The target was the 72K mitochondrial outer membrane protein related protein from Thermoplasma, possibly a single domain of it.

Target sequence: MEEFTKAIEIIPDDPDLYHNRGMAYYSMKKYEEAIKDLKKSISLDASQPDYHNVLGSVYEDMGLVDKAIQEFTAAIKIENDIPDYYYNRGNAYWKKGDVDKALEDYSKAADLDSTDQIFVYKKYEALMNLGRLNEALATIEKAIKIVPANYNYLLMKADVLIRMGRKEEASEVIEEVEKLDPGNQEAERLRKMIMQGDPVR

Starting antibody Fv, with its heavy chain (HC) and light chain (LC) each numbered sequentially: VH: EVQLVESGGGLVQPGGSLRLSCAASGFTLSDYDMHWVRQAPGKGLEWVAYINSKGNRKYYADSVKGRFTISADTSKNTAYLQMNSLRAEDTAVYYCARGEGKGPGSYFDYWGQGTLVTVSS VL: DIQMTQSPSSLSASVGDRVTITCRASQSIFNWLAWYQQKPGKAPKLLIYSASSLQSGVPSRFSGSRSGTDFTLTISSLQPEDFATYYCQQYLDVPLTFGQGTKVEIK

Predicted starting complex, target first:
């Protein structure tokens, strides 16, 4: 904290110094001080997407969801290929209850970084929330091709197949988990659900 | 054989700076995501920082945001943690760790031996 | 942020005992949970990933399970080399967070 303040006295027009002090205030949960410094950094250089992204995060932590969305959108306009900006805006839309817009942003984040499990999980969760089960299945099948060693994706595939009533296919996925990870307890739980939750035909 | 060796720890005054190095061998650093985890004496584990294999995504714990910078030099197969504005609460053993997963959400199958950073008047 | 609440903070046990350690996540993390063992002066060693998957070279007396947001590490028959501190870690999202640790001591 003190080093940033001393550096600002020497170079008062360096936007990075205000940005760094703003982040330090944010880590201390001093939101008003953080916003003042983060806005100063943007006033000195409005072309840095991370300055907007951090300010958006401060607004979201304060519950100012619409202001957060505005700042994440500004970051995206400057640099449209950073998955974090879409993920953060997706979370803000989710808090607002706009699951369709959250899904759009989570999908973009997952397309930009297909290996990040939080983007895959949030996209899947949004699709499951909307009842778009075929798309949830397709999402997890794509993720399995990219990261086949992630047993959690196989378990998520079994979950959506069960919800779709496709119990024979779910059993095959559970068998695949059992072959790769003998004694997997989540696989045992899902097998019990299939036996107990058979749909009426 | 996968190995991670931390260096650059030592005694530093509050407000000072240190740069930690994590030399990797037995794998190519540009193929893996890397993390720093610290442990204060007699305390639990605290995740500190993350850098993806491409170097274009970085995350930090709230306790170090604005003060610490993670980086990597693939030509030296080495990751770094630049620590500025050090405080007494930054006193810890610092481990570098290789992420087994893809992306910032990962568990750690390989850890270095750790390097001690002591921040004291 | 996802908080991990680990219990107990310490326990005393004898060789041959069944030991159970629990972690609770503050929100759903599905199976994105790992368990580590740490001996004094050493780096942590991975035991369990994906809540229940045993890391290569870890003895089969170690097991992990999930019930909702509650996670359990079980040592079926405690051995002398198992006296250590154990940590859970969620790895769904950053910041990655650990439980406070459970010290397993000889009775």
């Amino acid at each position: 904290m003190e080093e940033f303040t001393k550096a600002i006295e020497i170079i008062p027009d360096d936007p990075d110094l205000y940005h760094n002090r703003g982040m330090a205030y944010y880590s201390m949960k001093k939101y008003e001080e953080a916003i003042k410094d983060l806005k100063k950094s943007i006033s000195l250089d409005a072309s840095q997407p991370d300055y907007h992204n951090v300010l958006g995060s401060v607004y979201e932590d304060m519950g100012l969801v619409d202001k957060a969305i505005q700042e994440f959108t500004a970051a995206i306009k400057i640099e449209n290929d950073i998955p974090d900006y879409y993920y953060n805006r997706g979370n803000a839309y989710w808090k607002k209850g706009d699951v369709d817009k959250a899904l759009e942003d989570y999908s973009k984040a997952a397309d930009l970084d297909s290996t990040d499990q939080i983007f895959v999980y949030k996209k899947y969760e949004a699709l499951m929330n909307l009842g778009r089960l075929n798309e949830a299945l397709a999402t997890i099948e794509k993720a399995i091709k990219i990261v086949p060693a992630n047993y959690n994706y196989l378990l998520m595939k079994a979950d959506v197949l069960i919800r779709m009533g496709r119990k024979e296919e779910a059993s095959e996925v559970i068998e695949e988990v059992e072959k790769l990870d003998p004694g997997n307890q989540e696989a045992e739980r899902l097998r019990k659900m299939i036996m107990q939750g058979d749909p009426v035909r | 054989e996968v190995q991670l060796v931390e260096s650059g720890g030592g005694l530093v005054q509050p407000g000072g700076s240190l740069r930690l190095s994590c030399a990797a061998s037995g794998f190519t650093l540009s193929d893996y995501d890397m993390h720093w985890v610290r442990q204060a004496p007699g305390k639990g584990l605290e995740w500190v920082a993350y850098i993806n294999s491409k170097g274009n995504r970085k995350y930090y714990a709230d306790s170090v945001k604005g003060r610490f910078t993670i980086s990597a030099d693939t030509s030296k197969n080495t990751a770094y943690l630049q620590m500025n504005s050090l405080r007494a609460e930054d006193t810890a053993v610092y481990y570098c760790a290789r992420g087994e997963g893809k992306g910032p959400g990962s568990y750690f199958d390989y850890w270095g031996q750790g390097t001690l950073v002591t921040v004291s008047s | 942020d996802i908080q991990m609440t680990q219990s107990p903070s310490s326990l005393s046990a004898s060789v041959g005992d069944r030991v159970t350690i629990t972690c609770r996540a503050s929100q759903s993390i599905f199976n994105w949970l790992a368990w580590y063992q740490q001996k004094p002066g050493k780096a942590p060693k991975l035991l369990i990933y994906s809540a229940s998957s045993l890391q290569s070279g870890v003895p089969s007396r170690f097991s992990g399970s999930r019930s909702g947001t509650d996670f359990t590490l079980t040592i079926s028959s405690l051995q002398p080399e198992d006296f250590a501190t154990y940590y859970c870690q969620q790895y769904l999202d950053v910041p990655l967070t650990f439980g406070q640790g459970t010290k397993v001591e000889i009775k």

All structures and binding effects described here were predicted by computation rather than measured.

The first candidate, LC F30N with LC L92W, was expected to lower affinity for the target sharply. LC F30, in CDR-L1, had rested against target N152, L155 and M156, and LC L92, in CDR-L3, against target I118 and Y121. The variant could not be placed reliably. A small amide probably covered the first patch poorly, and a bulky indole may have crowded the second. Neither mutation was kept.

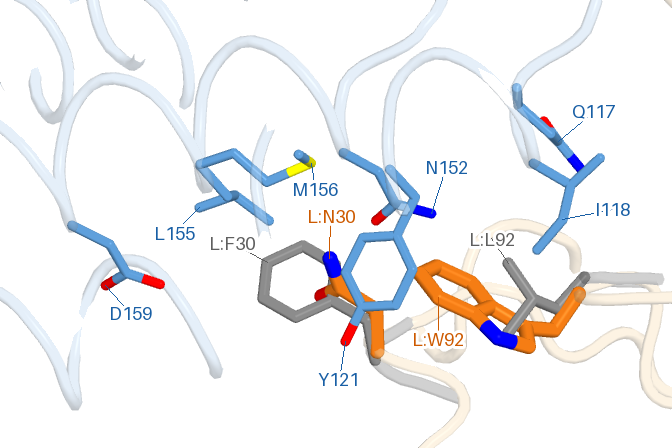
LC F30N and L92W overlaid on the earlier pose near target I118, Y121, L155 and M156, with old side chains gray, new ones orange and target residues blue. Dashes in these pictures mark polar contacts in a single prediction; a bond that most other predictions lack is treated as absent in the text.

Predicted affinity following HC Y59E and LC D93Y turned out higher. LC D93 had hydrogen-bonded to target Y87 and touched I118. The tyrosine replacing it packed against both, and also against target D84, to which it formed a hydrogen bond. HC Y59, in CDR-H2, had been D84's partner, whereas the new glutamate put a like charge beside it. Peripheral HC contacts with target E3 and T115 disappeared. The tyrosine seemed the likelier source of the gain, although it was not tested alone. This candidate became the working design.

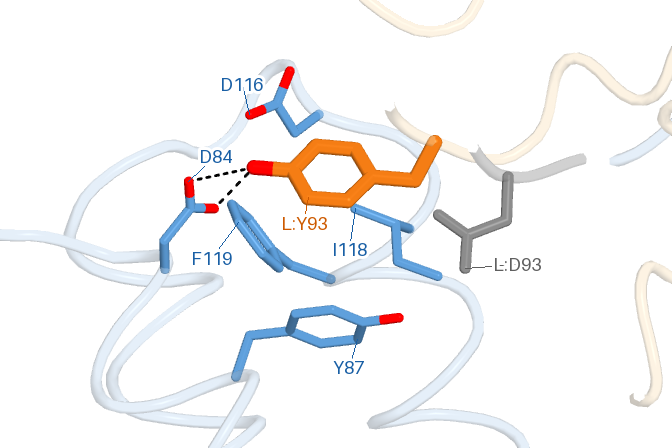
LC D93Y with target D84, Y87, D116, I118 and F119.

As for the variant with HC R57P and LC L54I, it was predicted to bind far worse. HC R57, in CDR-H2, had formed salt bridges with target D113 and D116, while LC L54 only grazed target D181. No dependable pose emerged. Proline removed the positive charge facing an acidic loop and restricted the backbone, making it the more plausible cause.

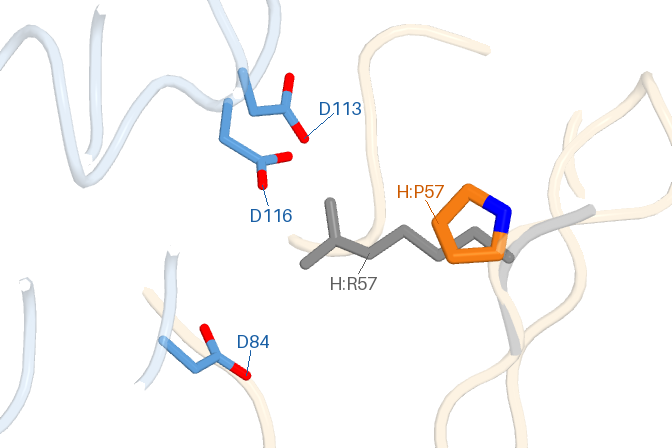
HC R57P superimposed on the earlier pose beside target D84, D113 and D116.

HC K102Y with LC F30M was expected to reduce affinity greatly. HC K102, in CDR-H3, had only brushed target T115, but LC F30 lay against target Y121, N152, L155 and M156. The new arrangement was uncertain. Methionine is hydrophobic but flexible, and may have been a poor substitute for a flat, rigid ring.

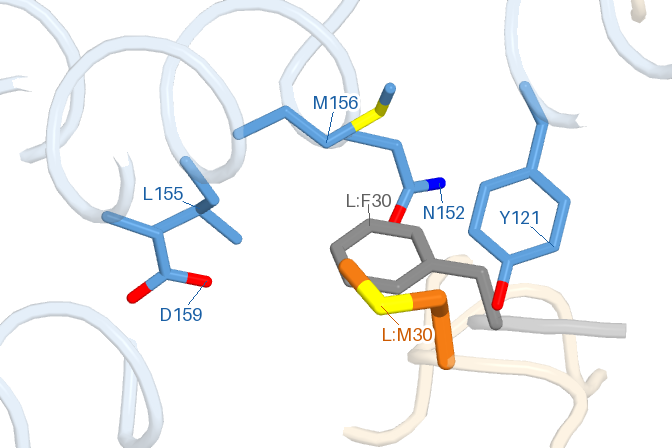
LC F30M among target Y121, N152, L155 and M156.

Modelled affinity after LC W32H and LC Y49K came out much lower. LC W32 had hydrogen-bonded to target Q117 and packed against Q117, Y121, N152, Y153 and M156. LC Y49, a framework residue, had leaned on target Y151. No trustworthy complex was obtained. Histidine can still donate a hydrogen bond but has much less surface than tryptophan, and lysine has no ring, so lost packing was a reasonable explanation.

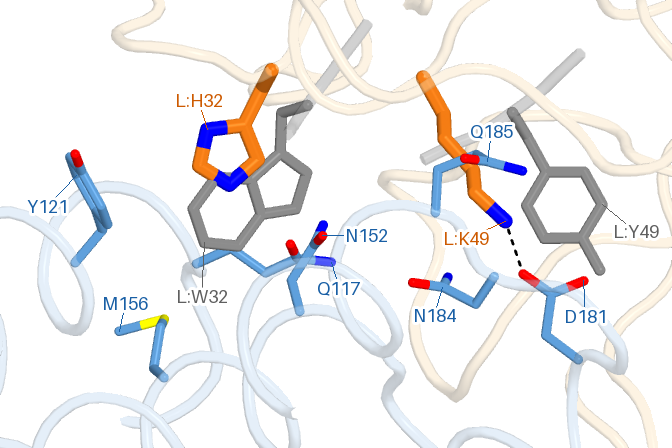
LC W32H and Y49K with target Q117, Y121, N152, M156 and D181.

The candidate carrying LC N31H and LC S52T was predicted to bind better. LC N31 had made a backbone hydrogen bond with target N152, whereas the histidine packed against target E186. LC S52, in CDR-L2, had rested on target Q185, and the threonine only skimmed Q185 and E186. Nearby, LC Y49 gained packing and a hydrogen bond with target D181, and LC S53 a hydrogen bond with target N184. HC E59 also no longer sat close to target D84. The benefit may therefore have come from a resettling of the interface. Both mutations joined the working design.

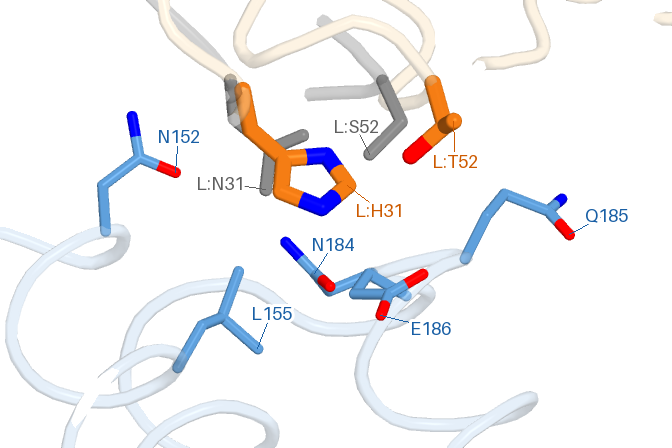
LC N31H and S52T near target N152, N184, Q185 and E186.

Introducing HC G105R and LC Y93K was expected to weaken binding severely. The backbone of HC G105, in CDR-H3, had hydrogen-bonded to target Q117. LC Y93 had bonded to target D84 and packed against D84, D116, I118 and F119. The variant found no convincing placement. Although positive charges might seem suited to nearby aspartates, arginine may have lacked room, and lysine could not reproduce the ring's packing.

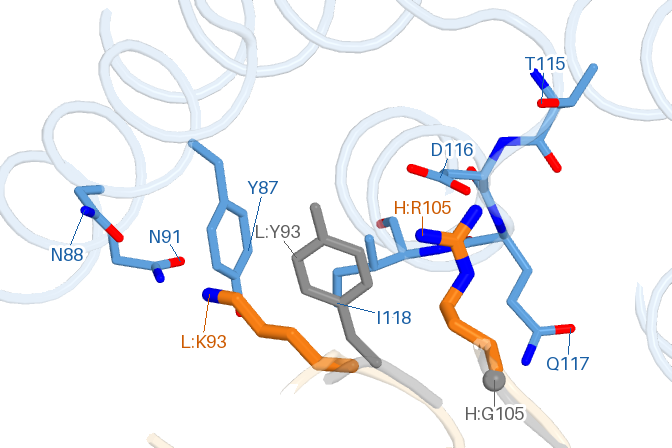
HC G105R and LC Y93K laid onto the earlier pose near target Y87, D116, Q117 and I118.

Computed affinity with HC R57T and LC Y91G fell steeply. HC R57 had been paired with target D116, and the backbone of LC Y91 had hydrogen-bonded to target Q117. The resulting pose was unreliable. Threonine could not form the salt bridge. Glycine retained the backbone groups, but removing the tyrosine ring may have loosened CDR-L3.

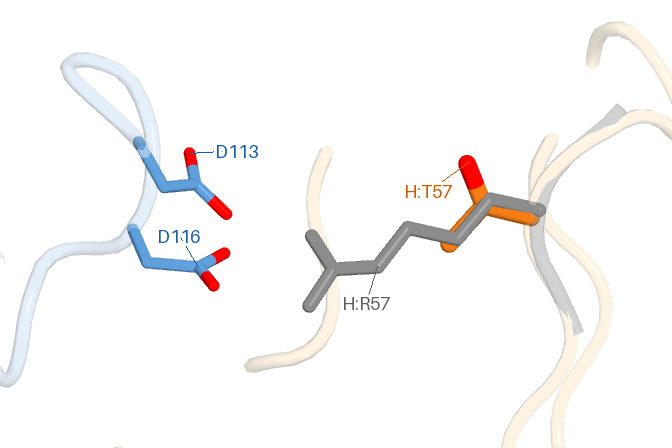
HC R57T overlaid on the earlier pose with target D113 and D116.

For the variant with LC F30H and LC S50I, the prediction was far weaker binding. LC F30 had covered the patch around target L155 and M156, and LC S50 had hydrogen-bonded to target N152. No clear binding mode remained. The mutations put a polar ring on a largely hydrophobic surface and a hydrocarbon branch in place of a hydroxyl, and either mismatch could have been costly.

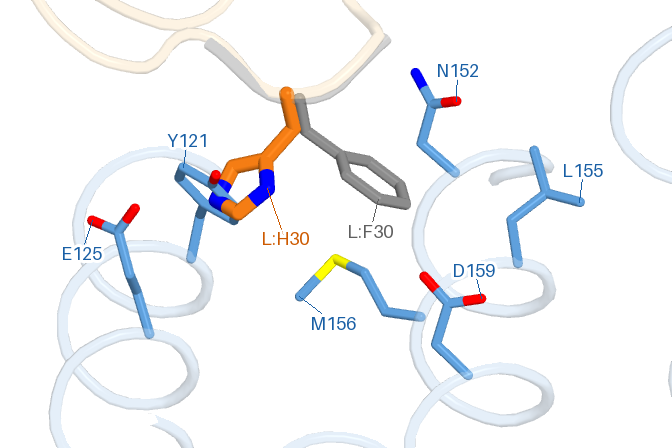
LC F30H superimposed on the earlier pose near target Y121, N152, L155 and M156.

LC F30M with LC Y93D was expected to lower affinity substantially. In a shifted pose, the methionine touched target Y121 but missed N152, L155 and M156, which phenylalanine had reached. The restored aspartate hydrogen-bonded to target Y87 and packed against Y87 and I118, without tyrosine's contacts to D84, D116 and F119. LC S28 lost its contacts with target Y121 and E125, and HC E59 again approached target D84. Both rings appeared to help hold the binder in position.

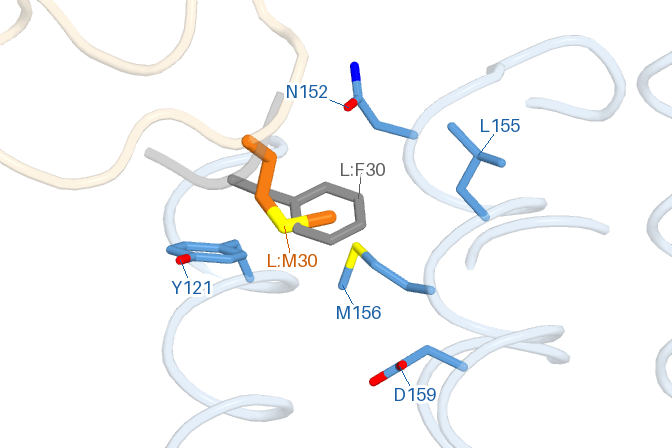
LC F30M beside target Y121, N152, L155 and M156.

Predicted affinity following LC F30V and LC S53L turned out far lower. LC F30 had spanned the surface from target Y121 to M156, and LC S53 had hydrogen-bonded to target N184. The complex could not be modelled with confidence. Valine was probably too short for that span despite being hydrophobic, and leucine had no hydroxyl to offer the asparagine.

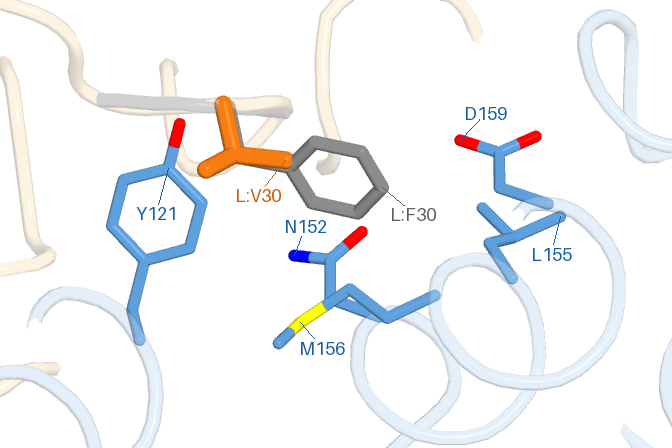
LC F30V laid onto the earlier pose with target Y121, N152, L155 and M156.

As for HC K102W with LC H31S, this candidate was predicted to bind much worse. HC K102 had made no lasting contact, and the tryptophan reached target V147. The serine, however, gave up histidine's packing on target E186 and scarcely met N152. LC R66 gained a salt bridge with E186, but LC Y49 lost its hold on target D181, as did LC S53 on target N184. The new contacts apparently did not compensate for those lost.

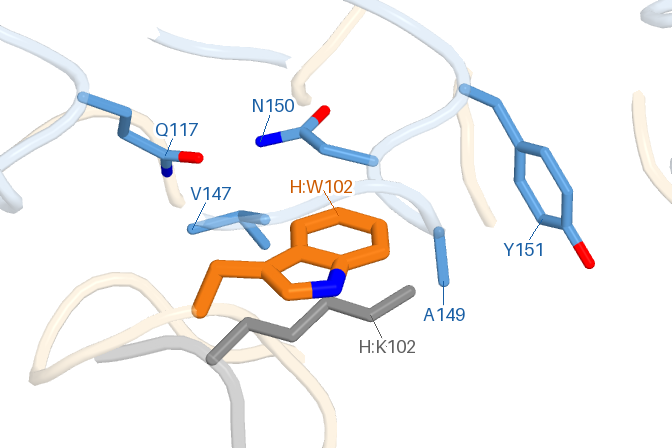
HC K102W near target V147, A149, N150 and Y151.

The pairing of LC F30H and LC Y91Q was expected to cut affinity sharply. LC F30 had packed on the patch around target M156, and LC Y91 had bonded through its backbone to target Q117. No credible pose was found. Histidine again made the ring at LC position 30 smaller and more polar. Glutamine could in principle keep the backbone bond, so the contacts alone did not explain any cost from it.

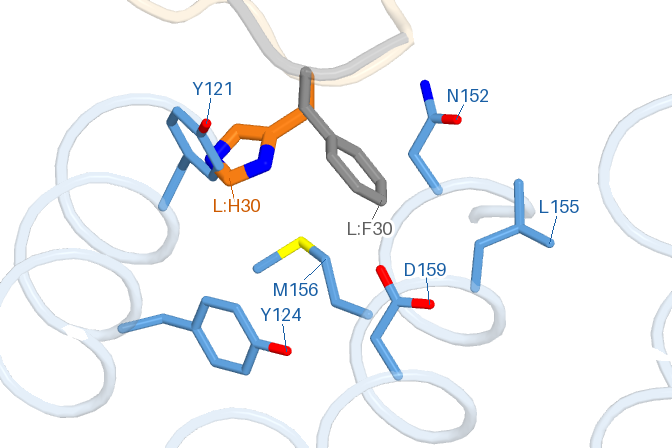
LC F30H overlaid on the earlier pose near target Y121, Y124, L155 and M156.

Modelled affinity after HC R57Q and LC Y91Q was much reduced. The original residues had supplied the salt bridge to target D116 and a backbone hydrogen bond to target Q117, respectively, and the variant's placement was doubtful. Like proline and threonine, glutamine left HC position 57 uncharged. This suggested that the charge mattered, although a second mutation was present each time.

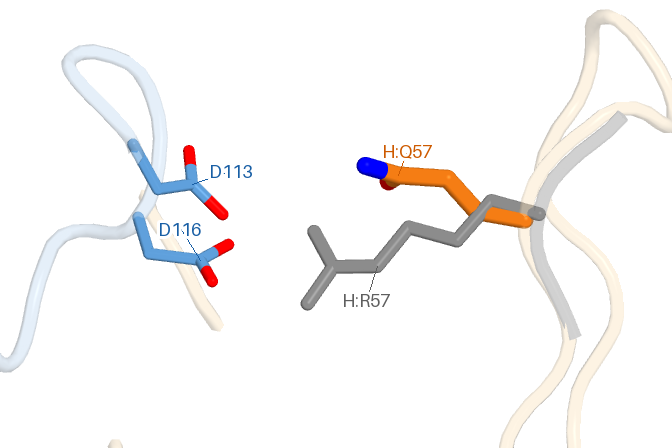
HC R57Q superimposed on the earlier pose beside target D113 and D116.

The variant with LC L92S and LC Y93N was predicted to bind far more weakly. LC L92 had packed against target Q117, I118 and Y121, with a backbone hydrogen bond to Q117, while LC Y93 covered the other contacts around I118, including F119. No well-defined complex resulted. Small polar side chains probably left this hydrophobic stretch poorly covered.

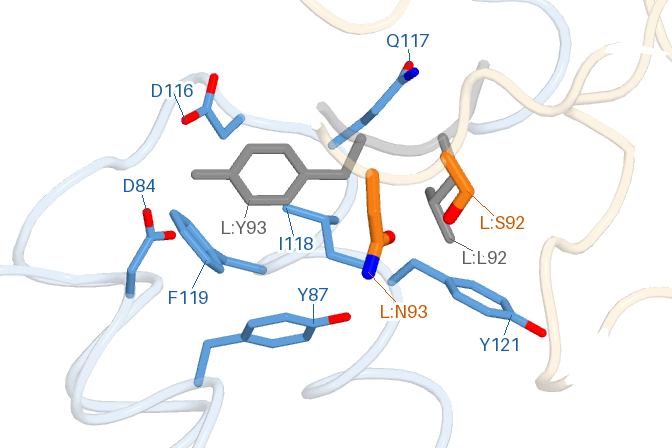
LC L92S and Y93N laid onto the earlier pose near target D84, Q117, I118, F119 and Y121.

LC S50G with LC Y93L was expected to lower affinity greatly. LC S50 had hydrogen-bonded to target N152, and LC Y93 to target D84. The binder's position became uncertain. Both mutations removed a hydroxyl, and leucine, though suited to target I118 and F119, lacked the reach and flat face of tyrosine.

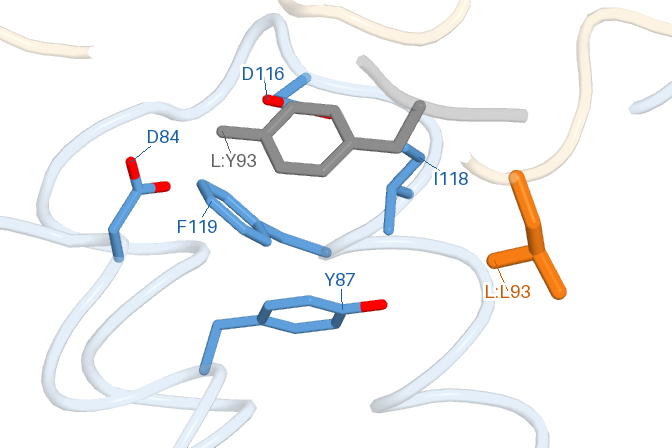
LC Y93L with target D84, Y87, D116, I118 and F119.

Computed affinity following LC H31G and LC L92F turned out far lower. The glycine traded histidine's packing on target E186 for a backbone hydrogen bond with N152. The phenylalanine still touched target I118 and Y121, but lost leucine's packing and backbone bond with Q117. The pose shifted, separating LC S28 from target Y121 and E125 and bringing HC E59 close to target D84. The larger ring may have displaced CDR-L3, although the glycine could also have contributed.

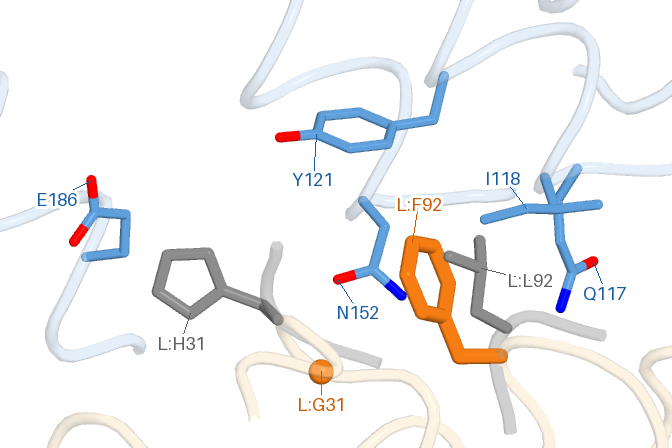
LC L92F and H31G near target Q117, I118, Y121, N152 and E186.

The best design overall carried HC Y59E and LC N31H, S52T and D93Y. It was predicted to bind far better than the starting antibody, with moderate confidence in the modelled interface.

Final sequence: VH: EVQLVESGGGLVQPGGSLRLSCAASGFTLSDYDMHWVRQAPGKGLEWVAYINSKGNRKEYADSVKGRFTISADTSKNTAYLQMNSLRAEDTAVYYCARGEGKGPGSYFDYWGQGTLVTVSS VL: DIQMTQSPSSLSASVGDRVTITCRASQSIFHWLAWYQQKPGKAPKLLIYSATSLQSGVPSRFSGSRSGTDFTLTISSLQPEDFATYYCQQYLYVPLTFGQGTKVEIK

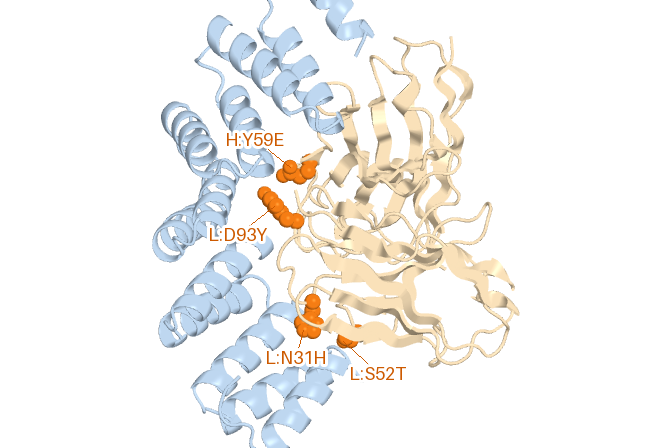
The whole final complex, with the target pale blue, the binder pale orange and side chains that differ from the start as orange spheres.

The predictions favored an interface carried mainly by the light chain, though paired mutations left each residue's contribution an inference. At its centre were phenylalanine at LC 30, over target Y121, L155 and M156, and tryptophan at LC 32, packing alongside and hydrogen-bonding to target Q117. Leucine at LC 92 suited target I118 and Y121 better than larger or smaller replacements did. Tyrosine at LC 93 combined packing on target I118 and F119 with a hydrogen bond to D84. Tyrosine at LC 91 and glycine at HC 105 presented their backbones to target Q117.

Around this core, the predictions favored arginine at HC 57 for target D116, histidine at LC 31 against target E186, and tyrosine at LC 49 for target Y151 and D181. Serines at LC 28, 50 and 53 supplied hydrogen bonds to the polar rim. The changes to avoid were shrinking the central aromatic residues, removing the charge at HC 57, stripping away bonding hydroxyls and adding bulk close to target Q117.